Interviewer: A loop tryptophan stands out at this site on a quercetin dioxygenase-like cupin family protein from Methylococcales.

The target is: MLKIPTTGLITAALSTLFLAGPHTVFAEPKTGFNRTVLLEKKLELPSPSIDTKMIRVEFPPAFKTPWHTHEGPGPRYVVKGTLKVVEGGKTNTYSAGQVFWETGDLMSVENIGDNVAELIIFELAPTK

The starting antibody Fv is: VH: QVQLQESGPGLVKPSQTLSLTCSFSGFIISDGFYDFGWIRQPSGKGLEWLAYIPYNDDTEYNPSLKSRLTISKDTSKNQVSLKITSVTAADTAVYFCARMGEPYFLYWGQGTLVTVSS VL: DIQMTQSTSSLSASVGDRVTITCRASQRIRSNVAWYQQKPGKAVKLLIYYASNLQSGVPSRFSGSGSGTDYTLTISSLQQEDFATYFCQQETRFPLTFGQGTKLEIK

Structure prediction before any mutation:
Amino acid sequence: MLKIPTTGLITAALSTLFLAGPHTVFAEPKTGFNRTVLLEKKLELPSPSIDTKMIRVEFPPAFKTPWHTHEGPGPRYVVKGTLKVVEGGKTNTYSAGQVFWETGDLMSVENIGDNVAELIIFELAPTK
Amino acid sequence: QVQLQESGPGLVKPSQTLSLTCSFSGFIISDGFYDFGWIRQPSGKGLEWLAYIPYNDDTEYNPSLKSRLTISKDTSKNQVSLKITSVTAADTAVYFCARMGEPYFLYWGQGTLVTVSS
Amino acid sequence: DIQMTQSTSSLSASVGDRVTITCRASQRIRSNVAWYQQKPGKAVKLLIYYASNLQSGVPSRFSGSGSGTDYTLTISSLQQEDFATYFCQQETRFPLTFGQGTKLEIK
Repeated sequence: MLKIPTTGLITAALSTLFLAGPHTVFAEPKTGFNRTVLLEKKLELPSPSIDTKMIRVEFPPAFKTPWHTHEGPGPRYVVKGTLKVVEGGKTNTYSAGQVFWETGDLMSVENIGDNVAELIIFELAPTK
Repeated sequence: QVQLQESGPGLVKPSQTLSLTCSFSGFIISDGFYDFGWIRQPSGKGLEWLAYIPYNDDTEYNPSLKSRLTISKDTSKNQVSLKITSVTAADTAVYFCARMGEPYFLYWGQGTLVTVSS
Repeated sequence: DIQMTQSTSSLSASVGDRVTITCRASQRIRSNVAWYQQKPGKAVKLLIYYASNLQSGVPSRFSGSGSGTDYTLTISSLQQEDFATYFCQQETRFPLTFGQGTKLEIK
């Protein structure tokens, strides 16, 4: 009598498990692993050695930074809330899950939402 | 209509403190997120940025003069002020205040001449 | 610091001429340049921001262009009221810095 492979039946039974996934899946399936590129950028390094910083910033409601610079460029990731970003006369709005690139030039950030906003900064500065 | 007007002492002796005030009409500092700066122009020369004061008072100064400069804001008087300590003849200039855009200087005062002379 | 250089201190032209004023940054910048007009006895006026954006109320004969280190202000047909000194300014980093100015004289 041929024994049906348990692996085959588990695969058929696990078809219902495709629905148990993270809350970020786009057409909905519960398949689990998903990879999305949020930002891709070519960067000419100013030196063979750079300092890397990852900084968490929390913005109270209605908080606006002064005009300021950063030592290095890099990607910024909005964890929660809605931020208005101004650099060089261009204004852009970013919400949770969005990524943007900052050049390190003079800029300002304002929390235009009603709740605390959170930003993660990756700063890529030249080493002395 | 947005207007800025500088006022200052006209003449200051060396080693004294120069005090300048910028008064505003057409808007009230406390009604918005307004940023201000001071710029000067020595006779026959170019413009030199001096100081920046944002809405939250996190100030910036020209590093060549930083130890001598203080910018401040008085919202009850609707004014911004600049102090320069220990003045010399090199501080003789027309002084301008301005309300900033992003971060260009959008509205300027007409300027006030300050002469440093014994 | 970023230095802004206007190599021409004075320029003469006639009404109706096309005039170009140049400004060079000491290092590459991302079009963060403003242009100003200064007339004796009057408040300084913003003309151009972010290298090429015309400020509200400024006549369309004024235009700006440039990238990297080289920036220009152009007046397409010079008018009598355009006699003034013109400054560029970089808005990229503190300290904010200005060019030395170009005085435009109308003949």

How should I read the candidates?

Designer: Every structure and outcome is computed, and none is measured. HC and LC mark the antibody's heavy and light chains, each numbered sequentially. Other residues, including that tryptophan, Trp67, are the target's.

Interviewer: HC D35M + LC Y50V: good idea or bad for binding?

Designer: HC Asp35 grazes Trp67, and LC Tyr50 rests on Gly88. Bad idea; predicted binding drops. No reliable pose emerges, so neither replacement can be singled out.

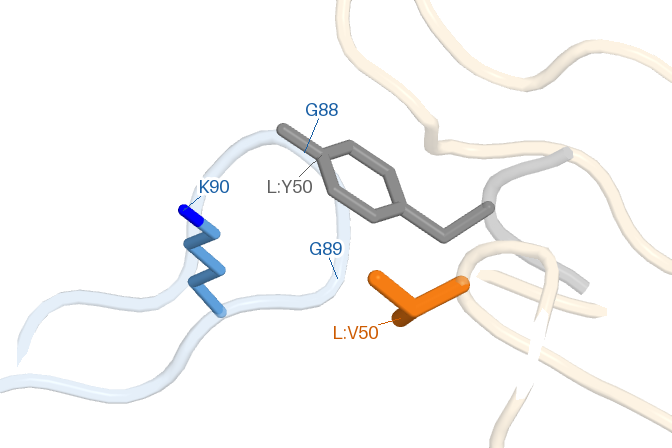
LC Y50V near Gly88, Gly89 and Lys90, with the old side chain gray, the new orange and target residues blue. The close-ups each come from a single predicted structure, whose polar contacts are dashed; the text goes by what most predictions agree on, which may be fewer bonds.

Interviewer: Does LC R30Y cost us anything?

Designer: LC Arg30, in CDR-L1, touches Thr103 and salt-bridges Asp105. Yes, predicted binding suffers. The tyrosine's placement is uncertain, but losing the charge pair is a plausible cause.

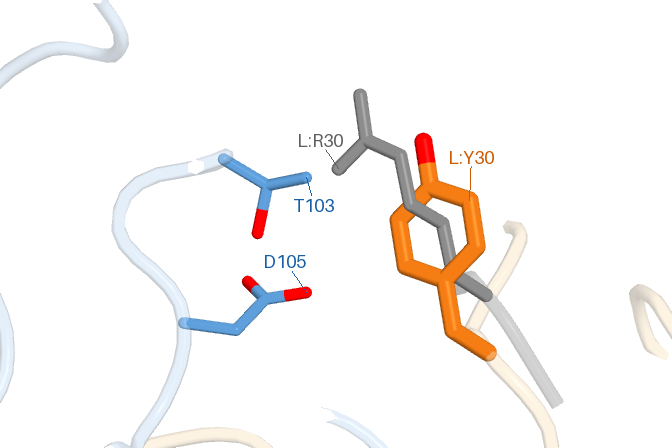
LC R30Y near Thr103 and Asp105.

Interviewer: Suppose LC T92Y were present. A poorer binder?

Designer: LC Thr92, in CDR-L3, meets Asp105 and bonds backbone to backbone with Leu106. Yes, a poorer one is predicted. There is no dependable pose, though the ring may be too bulky for so close an approach.

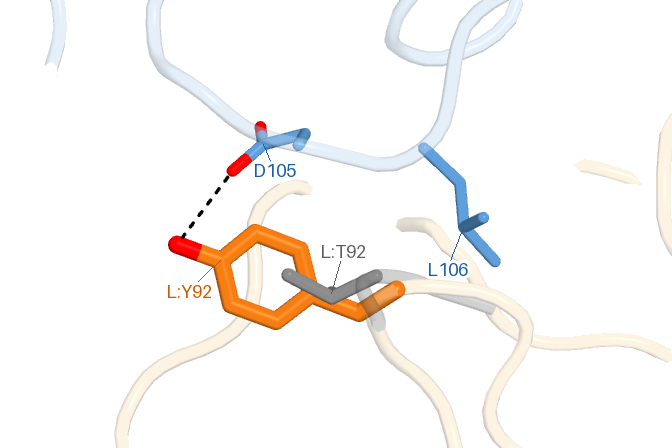
LC T92Y near Asp105 and Leu106.

Interviewer: Does HC E102I make a better or worse binder?

Designer: HC Glu102, in CDR-H3, lies against Trp67. A worse one, as modelled. The new contacts are unresolved; perhaps a branched hydrophobe fits this loop poorly. The start remains the working design.

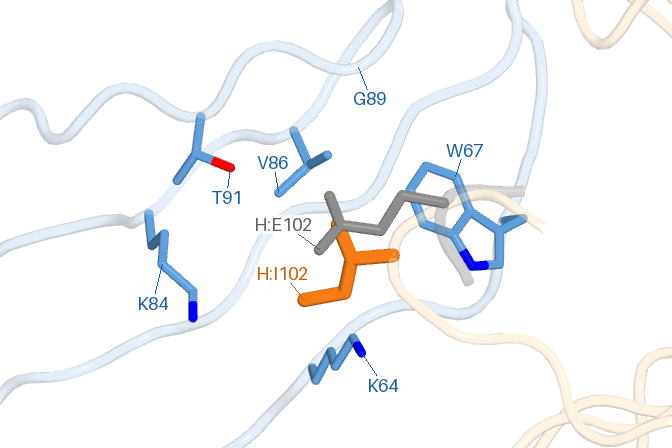
HC E102I near Trp67 and Val86.

Interviewer: Tell me if HC F33K compromises binding.

Designer: HC Phe33, in CDR-H1, leans on Lys64. The replacement strengthens predicted binding. Lysine keeps that contact, hydrogen-bonds to the Ala62 backbone and salt-bridges Glu110. Its charged tip likely helps by reaching partners a phenyl ring cannot use. This becomes the working design.

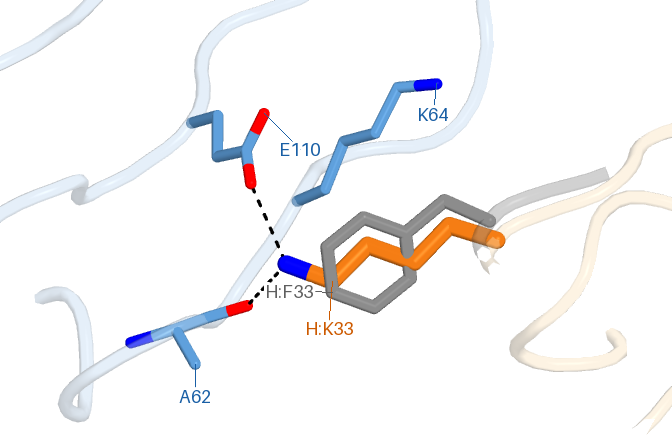
HC F33K near Ala62, Lys64 and Glu110.

Interviewer: What does HC D58Y do to affinity?

Designer: HC Asp58, in CDR-H2, touches Pro66. Predicted affinity rises. Tyrosine reaches both Phe63 and Pro66, a nonpolar patch that probably prefers a ring to a carboxylate. We keep it.

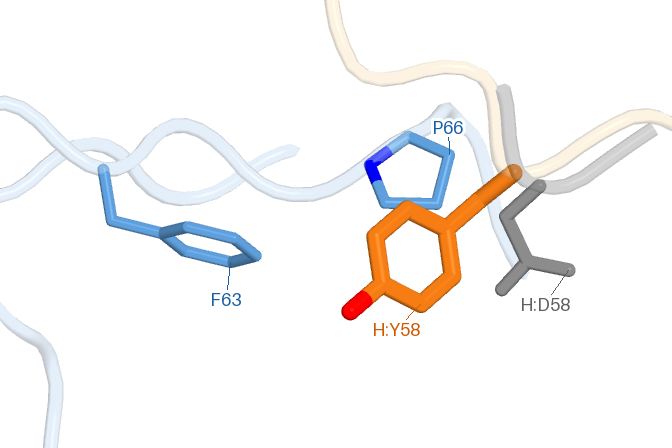
HC D58Y near Phe63 and Pro66.

Interviewer: LC F94I: good idea or bad?

Designer: LC Phe94, in CDR-L3, sits against Trp67 and Leu106. Bad; predicted binding falls sharply. Isoleucine retains only Leu106. Hydrogen bonds from HC Asp35 to Trp67 and LC Asn32 to Asp105 also vanish, though others form elsewhere. Reaching Trp67 seems to need the ring, so phenylalanine stays.

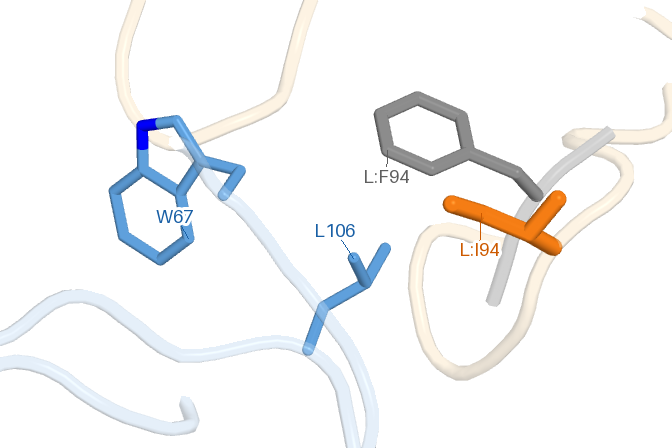
LC F94I near Trp67 and Leu106.

Interviewer: Does HC P54S + LC R93K cost us binding?

Designer: HC Pro54 contacts Pro66, while LC Arg93 only brushes Thr69 and Leu106 in the working design. No, predicted binding improves. The new residues make much the same contacts, but HC Lys33 adds a backbone hydrogen bond to Lys64 and settles against Glu110, while HC Asp35 loses its Trp67 bond. A small loop adjustment may be responsible. Both replacements carry forward, their separate contributions unknown.

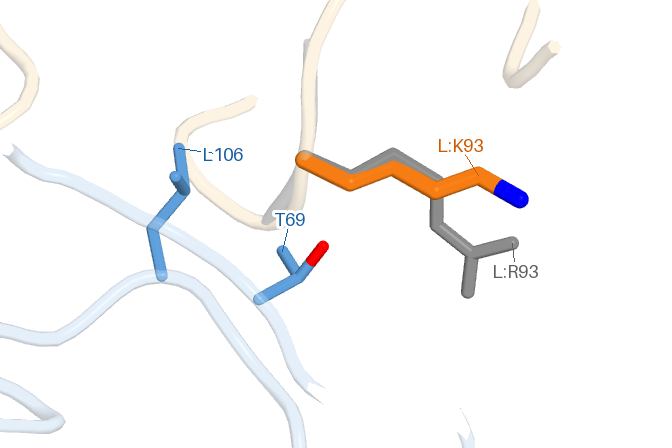
LC R93K near Thr69 and Leu106.

Interviewer: Would HC E102Q give a poorer binder?

Designer: HC Glu102 now touches Trp67 and Val86. No, it is predicted to be about as good. Glutamine keeps both contacts, suggesting the charge is dispensable. The working design is unchanged.

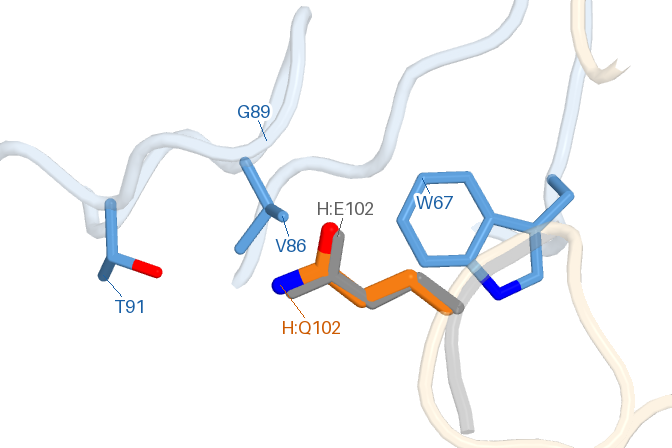
HC E102Q near Trp67 and Val86.

Interviewer: Could you assess HC Y55F: better or worse?

Designer: HC Tyr55, in CDR-H2, lies along Lys64 and hydrogen-bonds to its backbone. A worse binder, by prediction. Without the hydroxyl, that bond disappears and the ring scarcely reaches Lys64, apparently outweighing a restored bond between HC Asp35 and Trp67. Tyrosine stays.

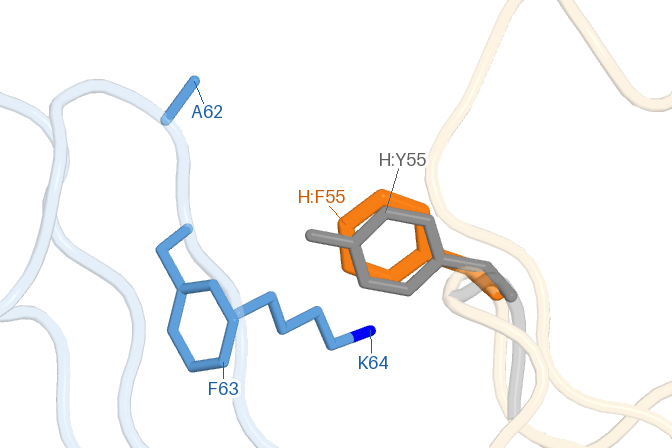
HC Y55F near Ala62, Phe63 and Lys64.

Interviewer: Tell me if LC N32H + LC Y50L compromises binding.

Designer: LC Asn32 hydrogen-bonds to Asp105, and LC Tyr50, in CDR-L2, covers Gly88 and Gly89. Yes, modelled binding is compromised. Histidine touches Glu87, Gly88 and Asp105 without that bond, and leucine meets Gly88 and Lys90. Losing either the bond or the flat ring over the glycines could explain it, despite a new backbone bond from HC Glu102 to Gly89. Neither is kept.

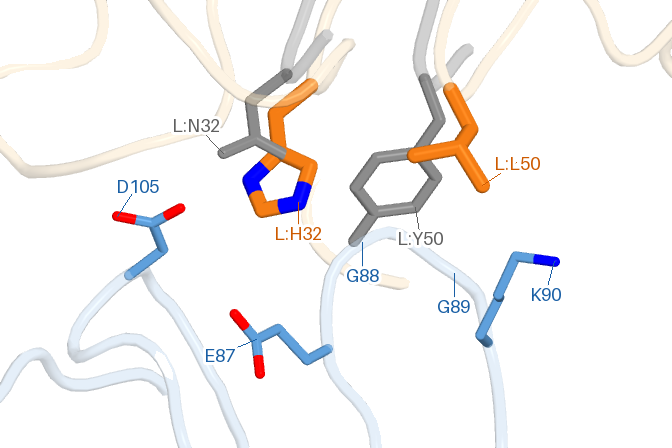
LC N32H + LC Y50L near Glu87, Gly88, Gly89, Lys90 and Asp105.

Interviewer: What does LC F94Y do to affinity?

Designer: LC Phe94 still spans Trp67 and Leu106. Predicted affinity is essentially unchanged. Tyrosine preserves both contacts and adds a hydrogen bond to the Trp67 backbone, so the ring appears to be what counts. The working design retains phenylalanine.

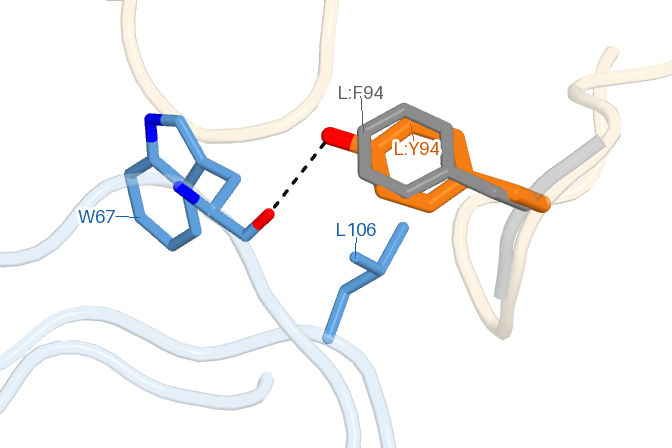
LC F94Y near Trp67 and Leu106.

Interviewer: HC N56R + LC Y50T: good idea or bad?

Designer: HC Asn56 hydrogen-bonds to the Lys64 backbone, and LC Tyr50 covers the two glycines. Bad; computed binding drops. Arginine trades that bond for contact with Phe63, and threonine reaches only Gly89. Either loss might matter, and both replacements are set aside.

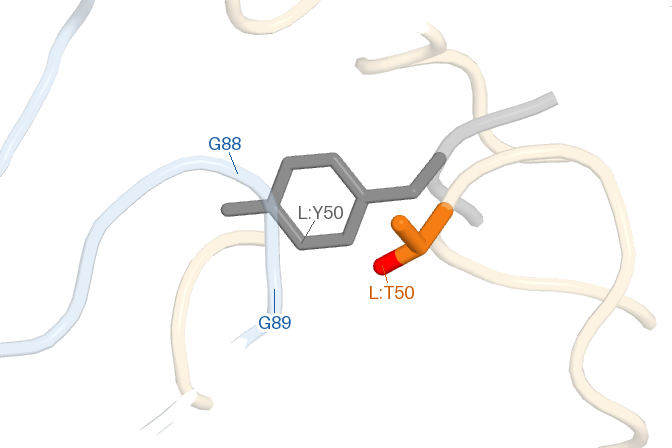
LC Y50T near Gly88 and Gly89.

Interviewer: Is there a cost to HC D35E + LC T92V?

Designer: HC Asp35 skims Trp67, while LC Thr92 holds Asp105 and the Leu106 backbone. Yes, predicted binding weakens. Valine keeps threonine's contacts, and glutamate gains a salt bridge to Lys64 and a hydrogen bond to Trp67. However, HC Lys33 and HC Asn56 lose their hydrogen bonds to Lys64. The longer acid may disturb that network, though valine could also contribute. We keep neither.

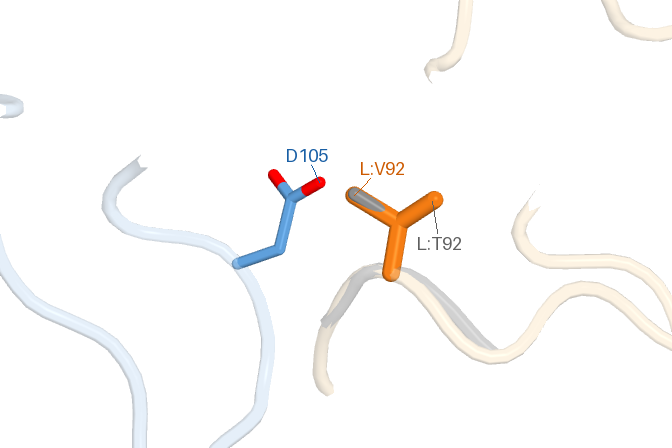
LC T92V near Asp105.

Interviewer: Suppose HC Y58F + HC E102G were present. A poorer binder?

Designer: HC Tyr58 currently rests on Pro66, and HC Glu102 on Trp67 and Val86. No, a better one is predicted. Phenylalanine engages Phe63 and Pro66, while glycine hardly meets Trp67. HC Asp35 regains its Trp67 bond, and LC Arg30 bonds to the Thr103 backbone. Better ring packing or less crowding around Trp67 could be the reason. Both carry forward.

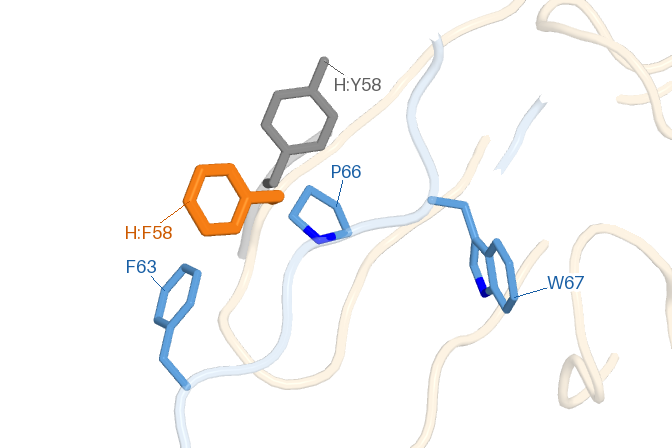
HC Y58F near Phe63, Pro66 and Trp67.

Interviewer: Which candidate ranks highest overall?

Designer: That one, carrying HC F33K + HC P54S + HC D58F + HC E102G + LC R93K. Its predicted binding is far better than the start's, with a confidently modelled interface.

Its sequence is: VH: QVQLQESGPGLVKPSQTLSLTCSFSGFIISDGKYDFGWIRQPSGKGLEWLAYISYNDFTEYNPSLKSRLTISKDTSKNQVSLKITSVTAADTAVYFCARMGGPYFLYWGQGTLVTVSS VL: DIQMTQSTSSLSASVGDRVTITCRASQRIRSNVAWYQQKPGKAVKLLIYYASNLQSGVPSRFSGSGSGTDYTLTISSLQQEDFATYFCQQETKFPLTFGQGTKLEIK

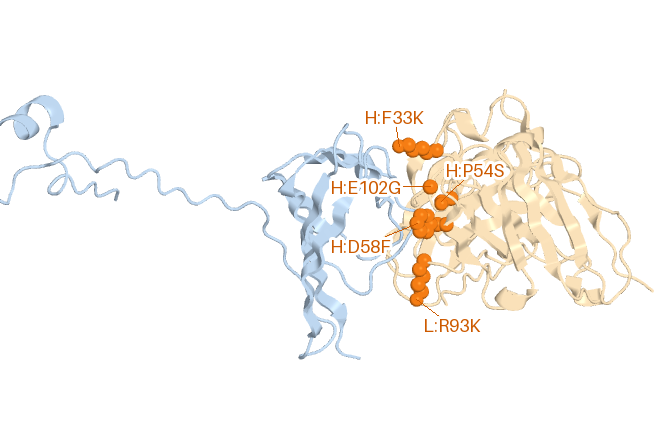
The whole complex, with the target pale blue, the binder pale orange and side chains differing from the start as orange spheres.

Interviewer: What does this target want from a binder?

Designer: The predictions favor aromatic rings at LC 94, against Trp67 and Leu106, and at HC 58, against Phe63 and Pro66. HC Tyr52 and HC Pro103 also enclose Trp67. Around Lys64, they favor lysine at HC 33, reaching Glu110, and hydrogen bonds to the target backbone from HC Tyr55 and probably HC Asn56. Asp105 pairs with LC Arg30 and LC Asn32. Tyrosine seems to suit LC 50, although its replacements never come alone.

They argue against bulk at LC 92, isoleucine at LC 94 or HC 102, and gaining contacts at the expense of the hydrogen bonds around Lys64.